The target is dynein light chain from Oligohymenophorea: MENKDDRNKISVKGLDMTTDMEADAYEIALKALDRFSIEKDMAQYIKNEFDRLHEKYWHCIVGKQFGSSVTHDSKHYIYFYIGEMSFLLYRFG

The starting binder is a nanobody, numbered sequentially along its chain: QVQLVESGGGLAKPGGSLRLSCVATGTSFRIGDMGWYRQAPGKDRELVAEIFSSGYIDYADSVKGRFTISRDDAKNAVYLQMSDLKSEDTAVYYCNIFQRKRRGNEVTRYSYWGQGTRVTVSS

The predicted pose of the binder on its target:
Amino acid sequence: MENKDDRNKISVKGLDMTTDMEADAYEIALKALDRFSIEKDMAQYIKNEFDRLHEKYWHCIVGKQFGSSVTHDSKHYIYFYIGEMSFLLYRFG
Amino acid sequence: QVQLVESGGGLAKPGGSLRLSCVATGTSFRIGDMGWYRQAPGKDRELVAEIFSSGYIDYADSVKGRFTISRDDAKNAVYLQMSDLKSEDTAVYYCNIFQRKRRGNEVTRYSYWGQGTRVTVSS
């Protein structure tokens, strides 16, 4: 039986990002999960924090089931799961 | 095994200052985010300050402008400079650190806590 609520396990599905930025993505997503219950609010929080921390303009999508295809700046893309929640975070433009 | 040693707690008067230190030993892996939490008697543990491996810092509203967190990665240490202390700051302060380990497509976070250092602010 897999523990889908284990927030210490991160499943990485796509990665083109520096090590420190990657770490920020995980920790800020965890803060979003702690602070909000609506996926839109989580996405807004994460996007706003990354715009502040890592230069504009970031885009973030949060949800349990979605497909995506995006263009992103080199070294500015991550796609990962924490439990059943998936997070797409990238910069473009 | 990772061990955290907090120090610098003690008794202070209102308006006073203390500097907390926390040193991590027993690991060769890079320390990730570091932080300080506190727990007053009868209350839940709350975040005081944290500093990301990227250098970004988050403070609880109640300490913003009075406390300063910093880290020294060469020493695997995190510090909390507490200034303008108030009786509401009385608590046991705990150091917390994270490490991340990658195995294939999976990243696992490990969390470690110190045993705590007591801060008492009273006239």

Nothing here was measured in an experiment: all structures and effects on binding are computational predictions.

## Trial 1: Two arginines

The binder's R30, in CDR1, forms a salt bridge with target D20, and its R102, in CDR3, forms one with target E22. Would R30->I and R102->N be worth keeping?

No, predicted binding falls sharply, and the binder can no longer be placed reliably. Giving up positive charges that face acidic residues is a plausible cause, though the two mutations can't be judged separately.

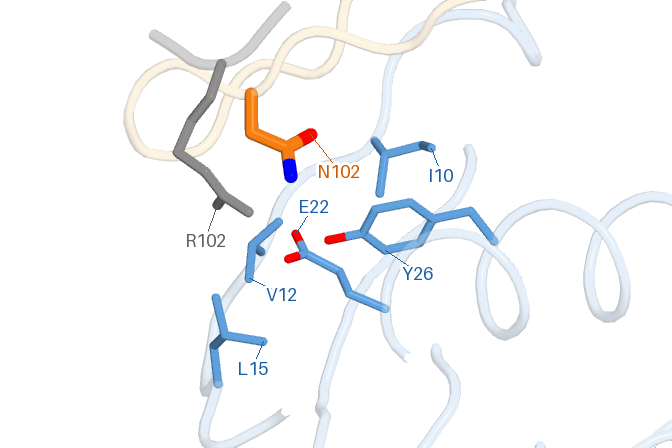
R102->N laid onto the parent's pose near target V12, E22 and Y26, with the old side chain gray, the new one orange and target residues blue. Dashes in these pictures mark polar contacts in a single prediction; the text follows the consensus of the predictions, so the two can differ.

## Trial 2: Polar residues in CDR2

The binder's S54 hydrogen-bonds to target D24, while its D58 pairs with target K31 and R35. True or false: with S54->G and D58->L, it binds less well than the parent sequence.

True, by a wide predicted margin, and no trustworthy pose emerges. Glycine has no hydroxyl and leucine no charge, so either loss could be responsible.

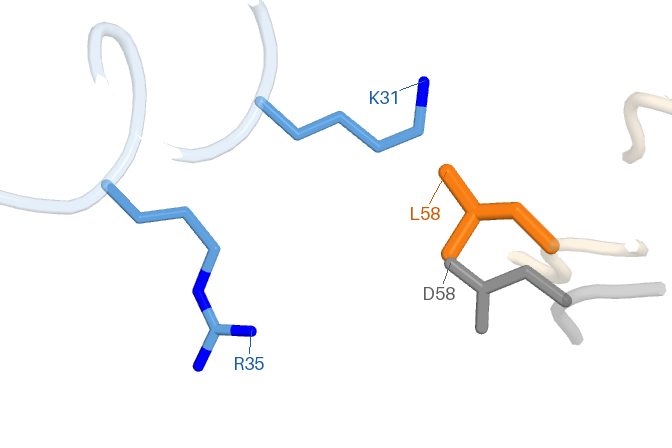
D58->L with target K31 and R35.

## Trial 3: Position 98

F98, in the binder's CDR3, has no lasting contact with the target. Is F98->V an improvement or a regression?

A predicted improvement, so it enters the parent sequence. Valine only grazes target E27, which explains little. The smaller side chain may help the loop settle.

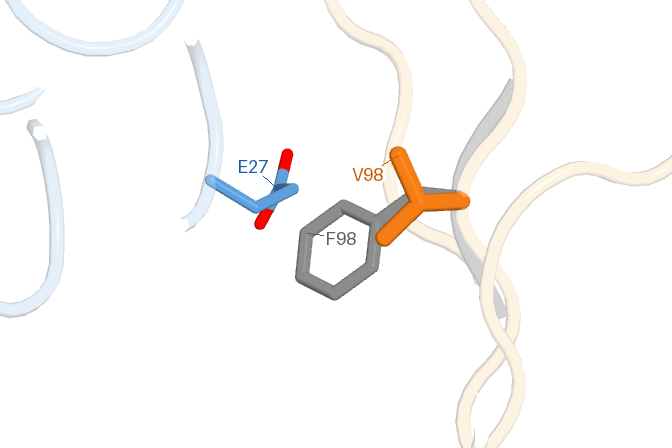
F98->V with target E27.

## Trial 4: Position 53

The binder's S53, in CDR2, hydrogen-bonds to target D20. Is binding lost with S53->A?

No, it's predicted to hold steady, and the parent sequence stays as it is. Alanine just brushes D20, suggesting that serine's hydrogen bond is dispensable.

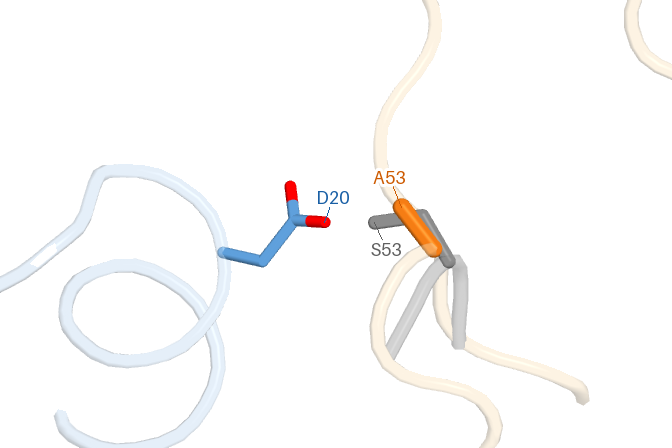
S53->A with target D20.

## Trial 5: Positions 53 and 107

Binder S53 bonds to target D20. Binder V107, in CDR3, pairs backbone to backbone with target I10 and rests against I10 and Y26. Do S53->Q and V107->T make a weaker or stronger partner?

Apparently neither, by prediction, and the pair is dropped. Glutamine keeps a hydrogen bond to D20 and reaches target A23. Threonine, shaped much like valine, keeps the backbone pairing and the Y26 contact, though it no longer nestles against I10.

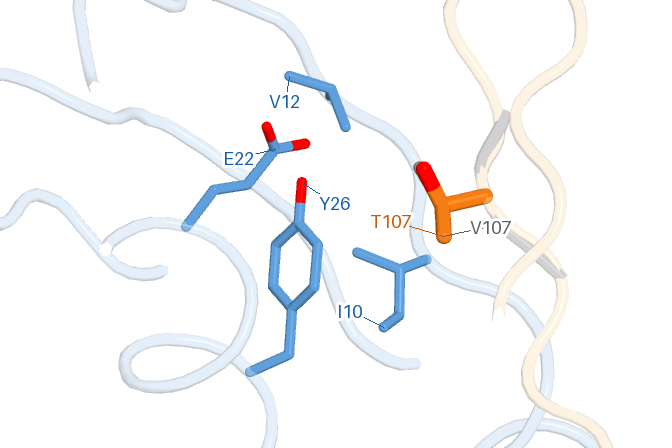
V107->T with target I10, V12, E22 and Y26.

## Trial 6: Position 108

T108, in the binder's CDR3, makes only glancing contact with target N8. What would you expect T108->V to do to binding?

The model says it weakens it greatly. Valine has no stable contact, and the binder shifts, breaking the links from its E50 to target K31 and its S53 to target D20. Threonine's hydroxyl may help shape the loop, since its faint target contact can't account for this.

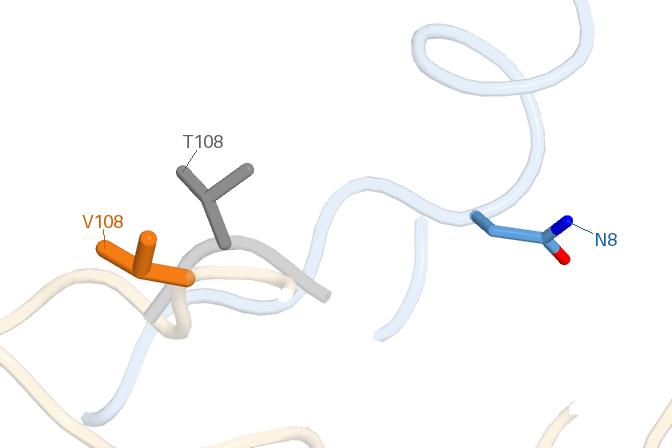
T108->V with target N8.

## Trial 7: Position 107

Binder V107 pairs with the target's strand at I10 and lies against I10 and Y26. If V107->N were adopted, would it be worth keeping?

No, computed binding drops steeply, leaving no dependable pose. Valine and the tolerated threonine both branch at the beta carbon, which favors a strand conformation. Asparagine lacks that branch and is probably too polar for this surface.

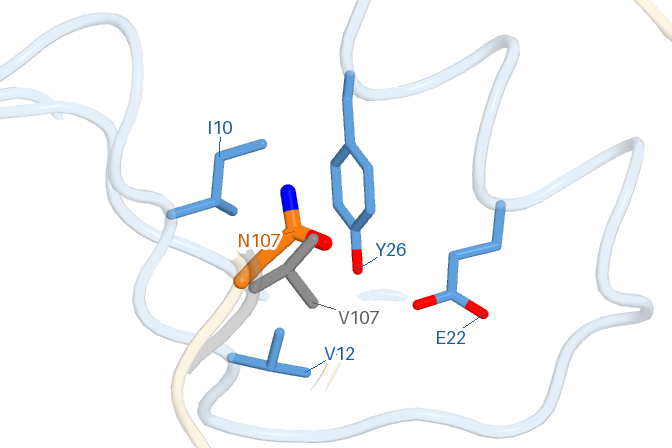
V107->N laid onto the parent's pose near target I10, V12, E22 and Y26.

## Trial 8: Position 56

Y56, in the binder's CDR2, leans on target L53. True or false: Y56->D leaves the binder worse at binding than the parent sequence.

True, it is predicted to bind far less well. Aspartate still touches L53, but binder V107 loosens against target I10, and binder R109 loses a hydrogen bond to target N8. A negative charge is probably unwelcome beside a leucine and near the target's E49.

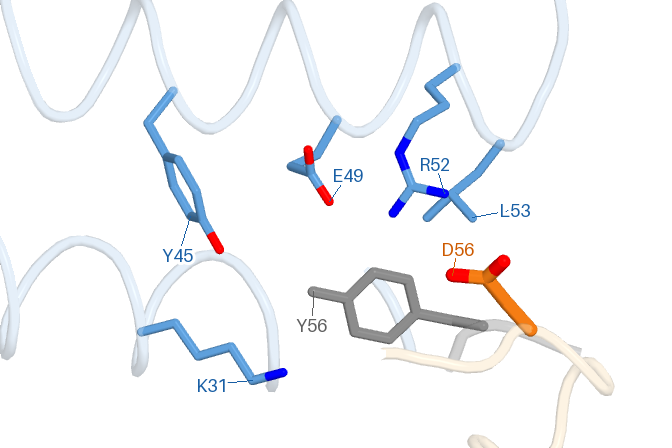
Y56->D with target K31, E49, R52 and L53.

## Trial 9: Position 100

The binder's R100, in CDR3, lies against target A23 and E27 and forms a salt bridge with E27. Is R100->F an improvement or a regression?

An improvement in the prediction, and it is carried forward. Phenylalanine keeps contact with A23 and E27 and adds target I10 and Y26. Covering this largely nonpolar patch between strand and helix seems to be worth more than the salt bridge.

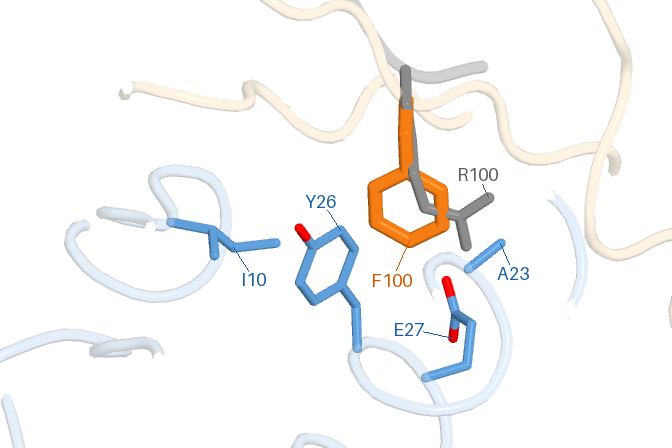
R100->F with target I10, A23, Y26 and E27.

## Trial 10: Positions 53 and 56

Binder S53 hydrogen-bonds to target D20, and binder Y56 rests on target R52 and L53. Is binding lost with S53->A and Y56->G together?

No, the model shows a gain, and both join the parent sequence. Alanine sits against D20 while its backbone bonds to target D24. Glycine hardly reaches L53, but binder F52 gains contact with target I28 and K31, so removing the tyrosine may let CDR2 seat more closely. S53->A alone was neutral in an earlier parent, which points to the glycine or the combination.

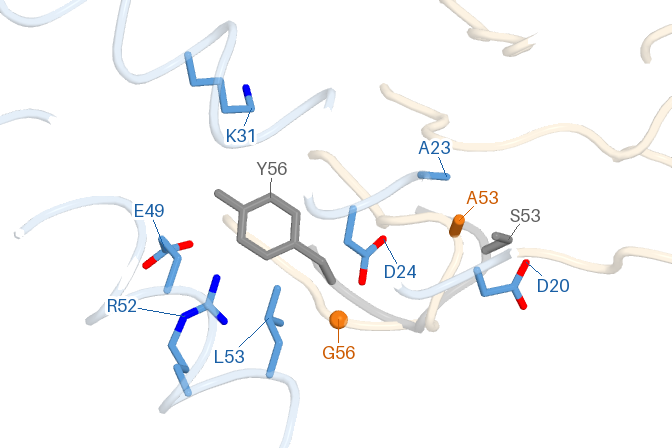
Y56->G and S53->A with target D20, D24, K31, R52 and L53.

## Trial 11: Position 30

Binder R30 still forms its salt bridge with target D20. Is the R30->N variant a weaker or stronger partner?

Neither, the prediction suggests, so R30 stays. Asparagine makes no consistent contact, implying that the bridge adds little here. That casts suspicion on R102->N in trial 1, although isoleucine at 30 could also have done harm.

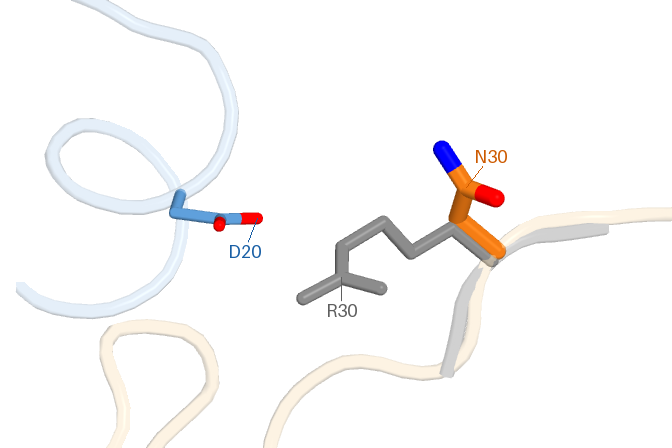
R30->N with target D20.

## Trial 12: Position 57

The binder's I57, in CDR2, hydrogen-bonds through its backbone to target R52. What, if anything, should I57->K do to binding?

Probably nothing, going by the model, and it isn't kept. Lysine makes the same backbone bond, so the side chain seems to matter little.

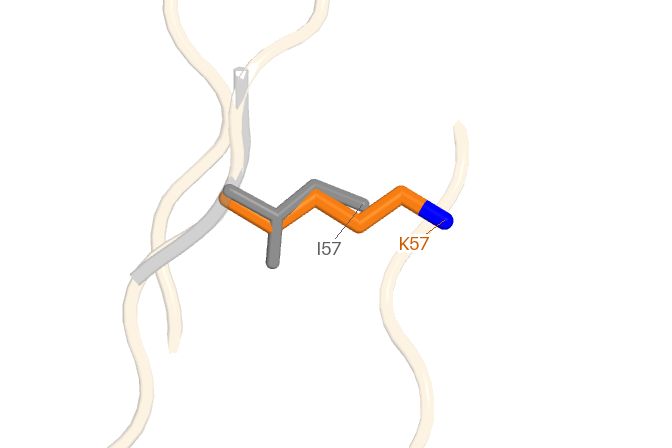
I57->K, with no target residue close enough to be drawn.

## Trial 13: Alanine 53

Binder A53 touches target D20 and bonds through its backbone to target D24. Would A53->N be worth adopting?

No, predicted binding declines. Asparagine gains a hydrogen bond to D20, but the backbones of binder residues 53 and 54 both lose theirs to D24. Since the longer glutamine was tolerated in trial 5, asparagine's particular geometry is a likelier problem than its size.

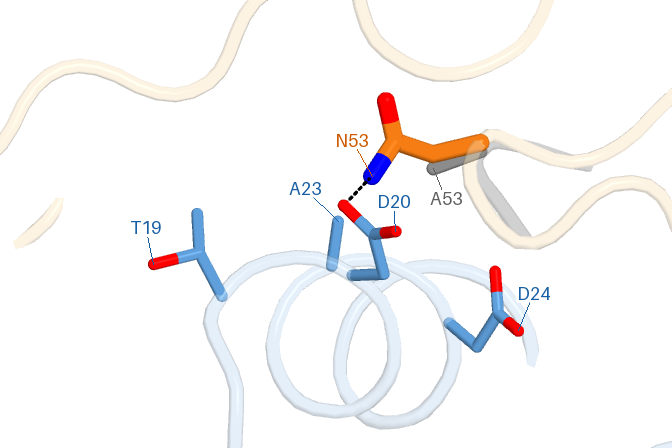
A53->N with target D20, A23 and D24.

## Trial 14: Positions 31 and 52

The binder's I31, in CDR1, has no regular target contact, whereas its F52, in CDR2, spans target E27, I28, K31 and L53. True or false: with I31->L and F52->L, it binds less well than the parent sequence.

True, according to the prediction. L31 also stays clear of the target, and L52 reaches only target D24 and L53. The backbone bonds from binder A53 to target D24 and binder I57 to target R52 disappear. Losing the broad ring is the likelier cause, though it isn't tested alone.

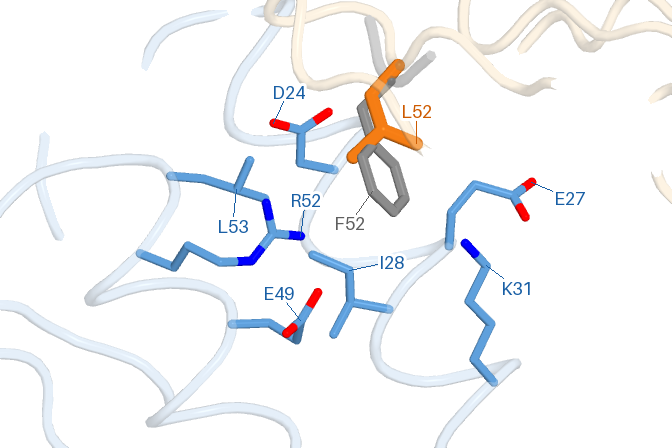
F52->L with target D24, E27, I28, K31 and L53.

## Trial 15: Positions 33 and 52

Binder D33, in CDR1, sits against the like-charged target E27, and binder F52 covers target E27, I28, K31 and L53. Are D33->E and F52->I an improvement or a regression?

A predicted regression. Glutamate adds a salt bridge to K31 but remains beside E27. Isoleucine, like leucine, touches only target D24 and L53, and binder I57 again loses its backbone bond. The repeat suggests a need for the ring, although D33->E may contribute.

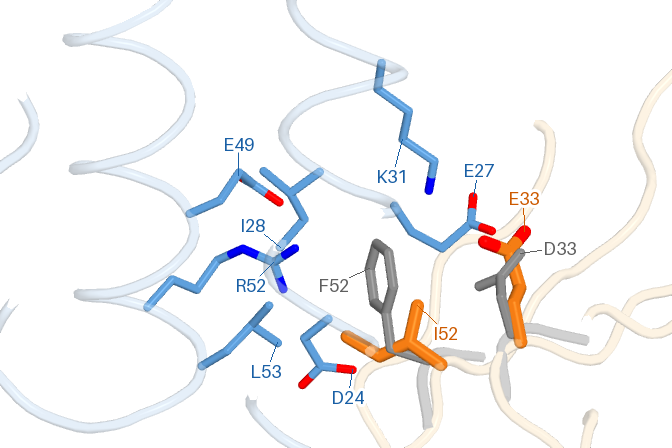
F52->I and D33->E with target D24, E27, I28, K31 and L53.

## Trial 16: Position 102

Binder R102 forms a salt bridge with target E22. Is binding lost with R102->K?

No, it's preserved in the model, and the parent sequence is unchanged. Lysine makes the same bridge, so either positive side chain appears to serve.

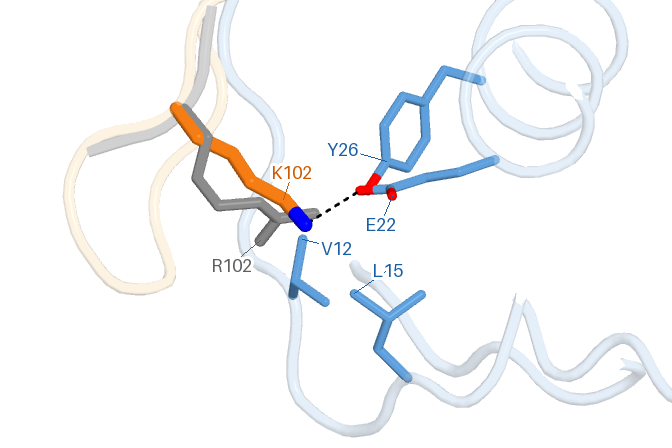
R102->K with target V12, E22 and Y26.

## Trial 17: Phenylalanine 100

Binder F100 covers target I10, A23, Y26 and E27. Does F100->W make a weaker or stronger partner?

Predicted binding is about the same, so phenylalanine stays. Tryptophan keeps those contacts, reaches target L30 and hydrogen-bonds to E27, but binder V107 no longer presses against I10. The gains and the loss may cancel.

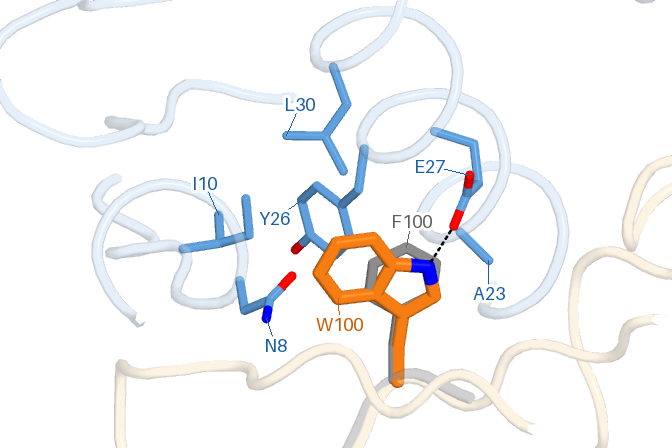
F100->W with target I10, A23, Y26, E27 and L30.

## Trial 18: Positions 98 and 105

In the binder's CDR3, V98 skims target E27 and N105 pairs backbone to backbone with target V12. What would you expect from V98->R with N105->F?

Weaker binding is the prediction. Arginine bridges to E27 but also approaches the positive target K31, while phenylalanine keeps the V12 pairing. Binder R109 leaves target N8 for D5. Charge repulsion or a rearranged strand could be responsible, and neither mutation is isolated.

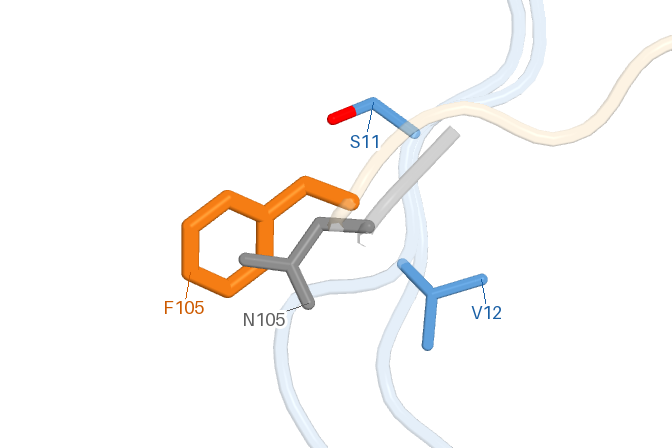
N105->F with target S11 and V12.

## Trial 19: Position 106

E106, in the binder's CDR3, only lightly contacts target I10. Would E106->K be worth keeping?

Not especially; predicted binding barely changes, and it is left out. Lysine lies against target S11 and hydrogen-bonds to it, but that contact is probably too exposed to add much.

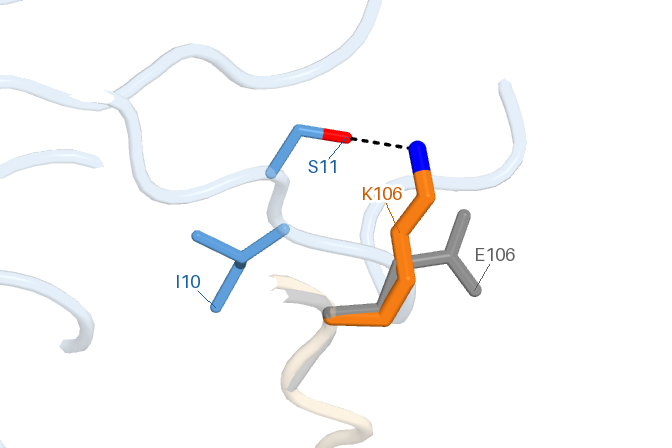
E106->K with target I10 and S11.

## What this target wants

The best design carries S53->A, Y56->G, F98->V and R100->F, and is predicted to bind far better than the starting nanobody: QVQLVESGGGLAKPGGSLRLSCVATGTSFRIGDMGWYRQAPGKDRELVAEIFASGGIDYADSVKGRFTISRDDAKNAVYLQMSDLKSEDTAVYYCNIVQFKRRGNEVTRYSYWGQGTRVTVSS

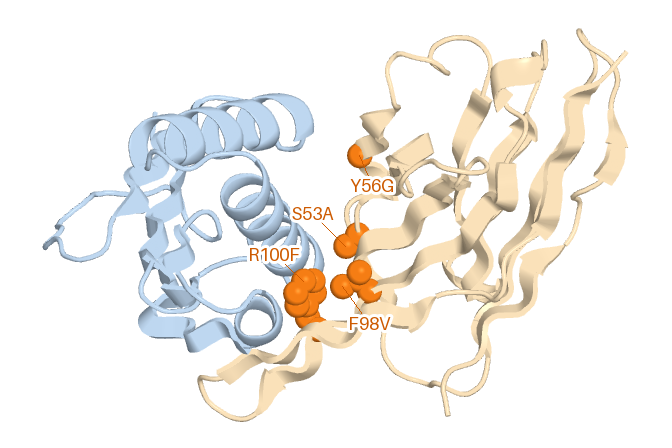
The whole final complex, with the target pale blue, the binder pale orange and the side chains that differ from the start as orange spheres.

The predictions favor a CDR3 that runs alongside the target's strand, with binder N105, V107 and R109 pairing through their backbones with target V12, I10 and N8. Binder position 107 suits valine or threonine, and 108 does best left as threonine. Position 100 wants an aromatic ring over target I10, A23 and Y26, and 102 appears to want a positive charge facing target E22.

In CDR2, the predictions favor phenylalanine at 52 against the target's helices, with alanine at 53 and glycine at 56 as a pair. Binder S54 and I57 hydrogen-bond to target D24 and R52, and binder E50 bridges to target K31. Elsewhere, valine beats phenylalanine at binder position 98, while 30, 57 and 106 tolerate the substitutions tried singly.

On the binder, the predictions argue against asparagine at 53 or 107, aspartate at 56, valine at 108 and, less certainly, aliphatic replacements at 52. They also warn against stripping the polar groups from 30 and 102 together, or from 54 and 58. Added hydrogen bonds and salt bridges bring no reliable predicted benefit: this target seems to reward close fit and intact backbone pairing more.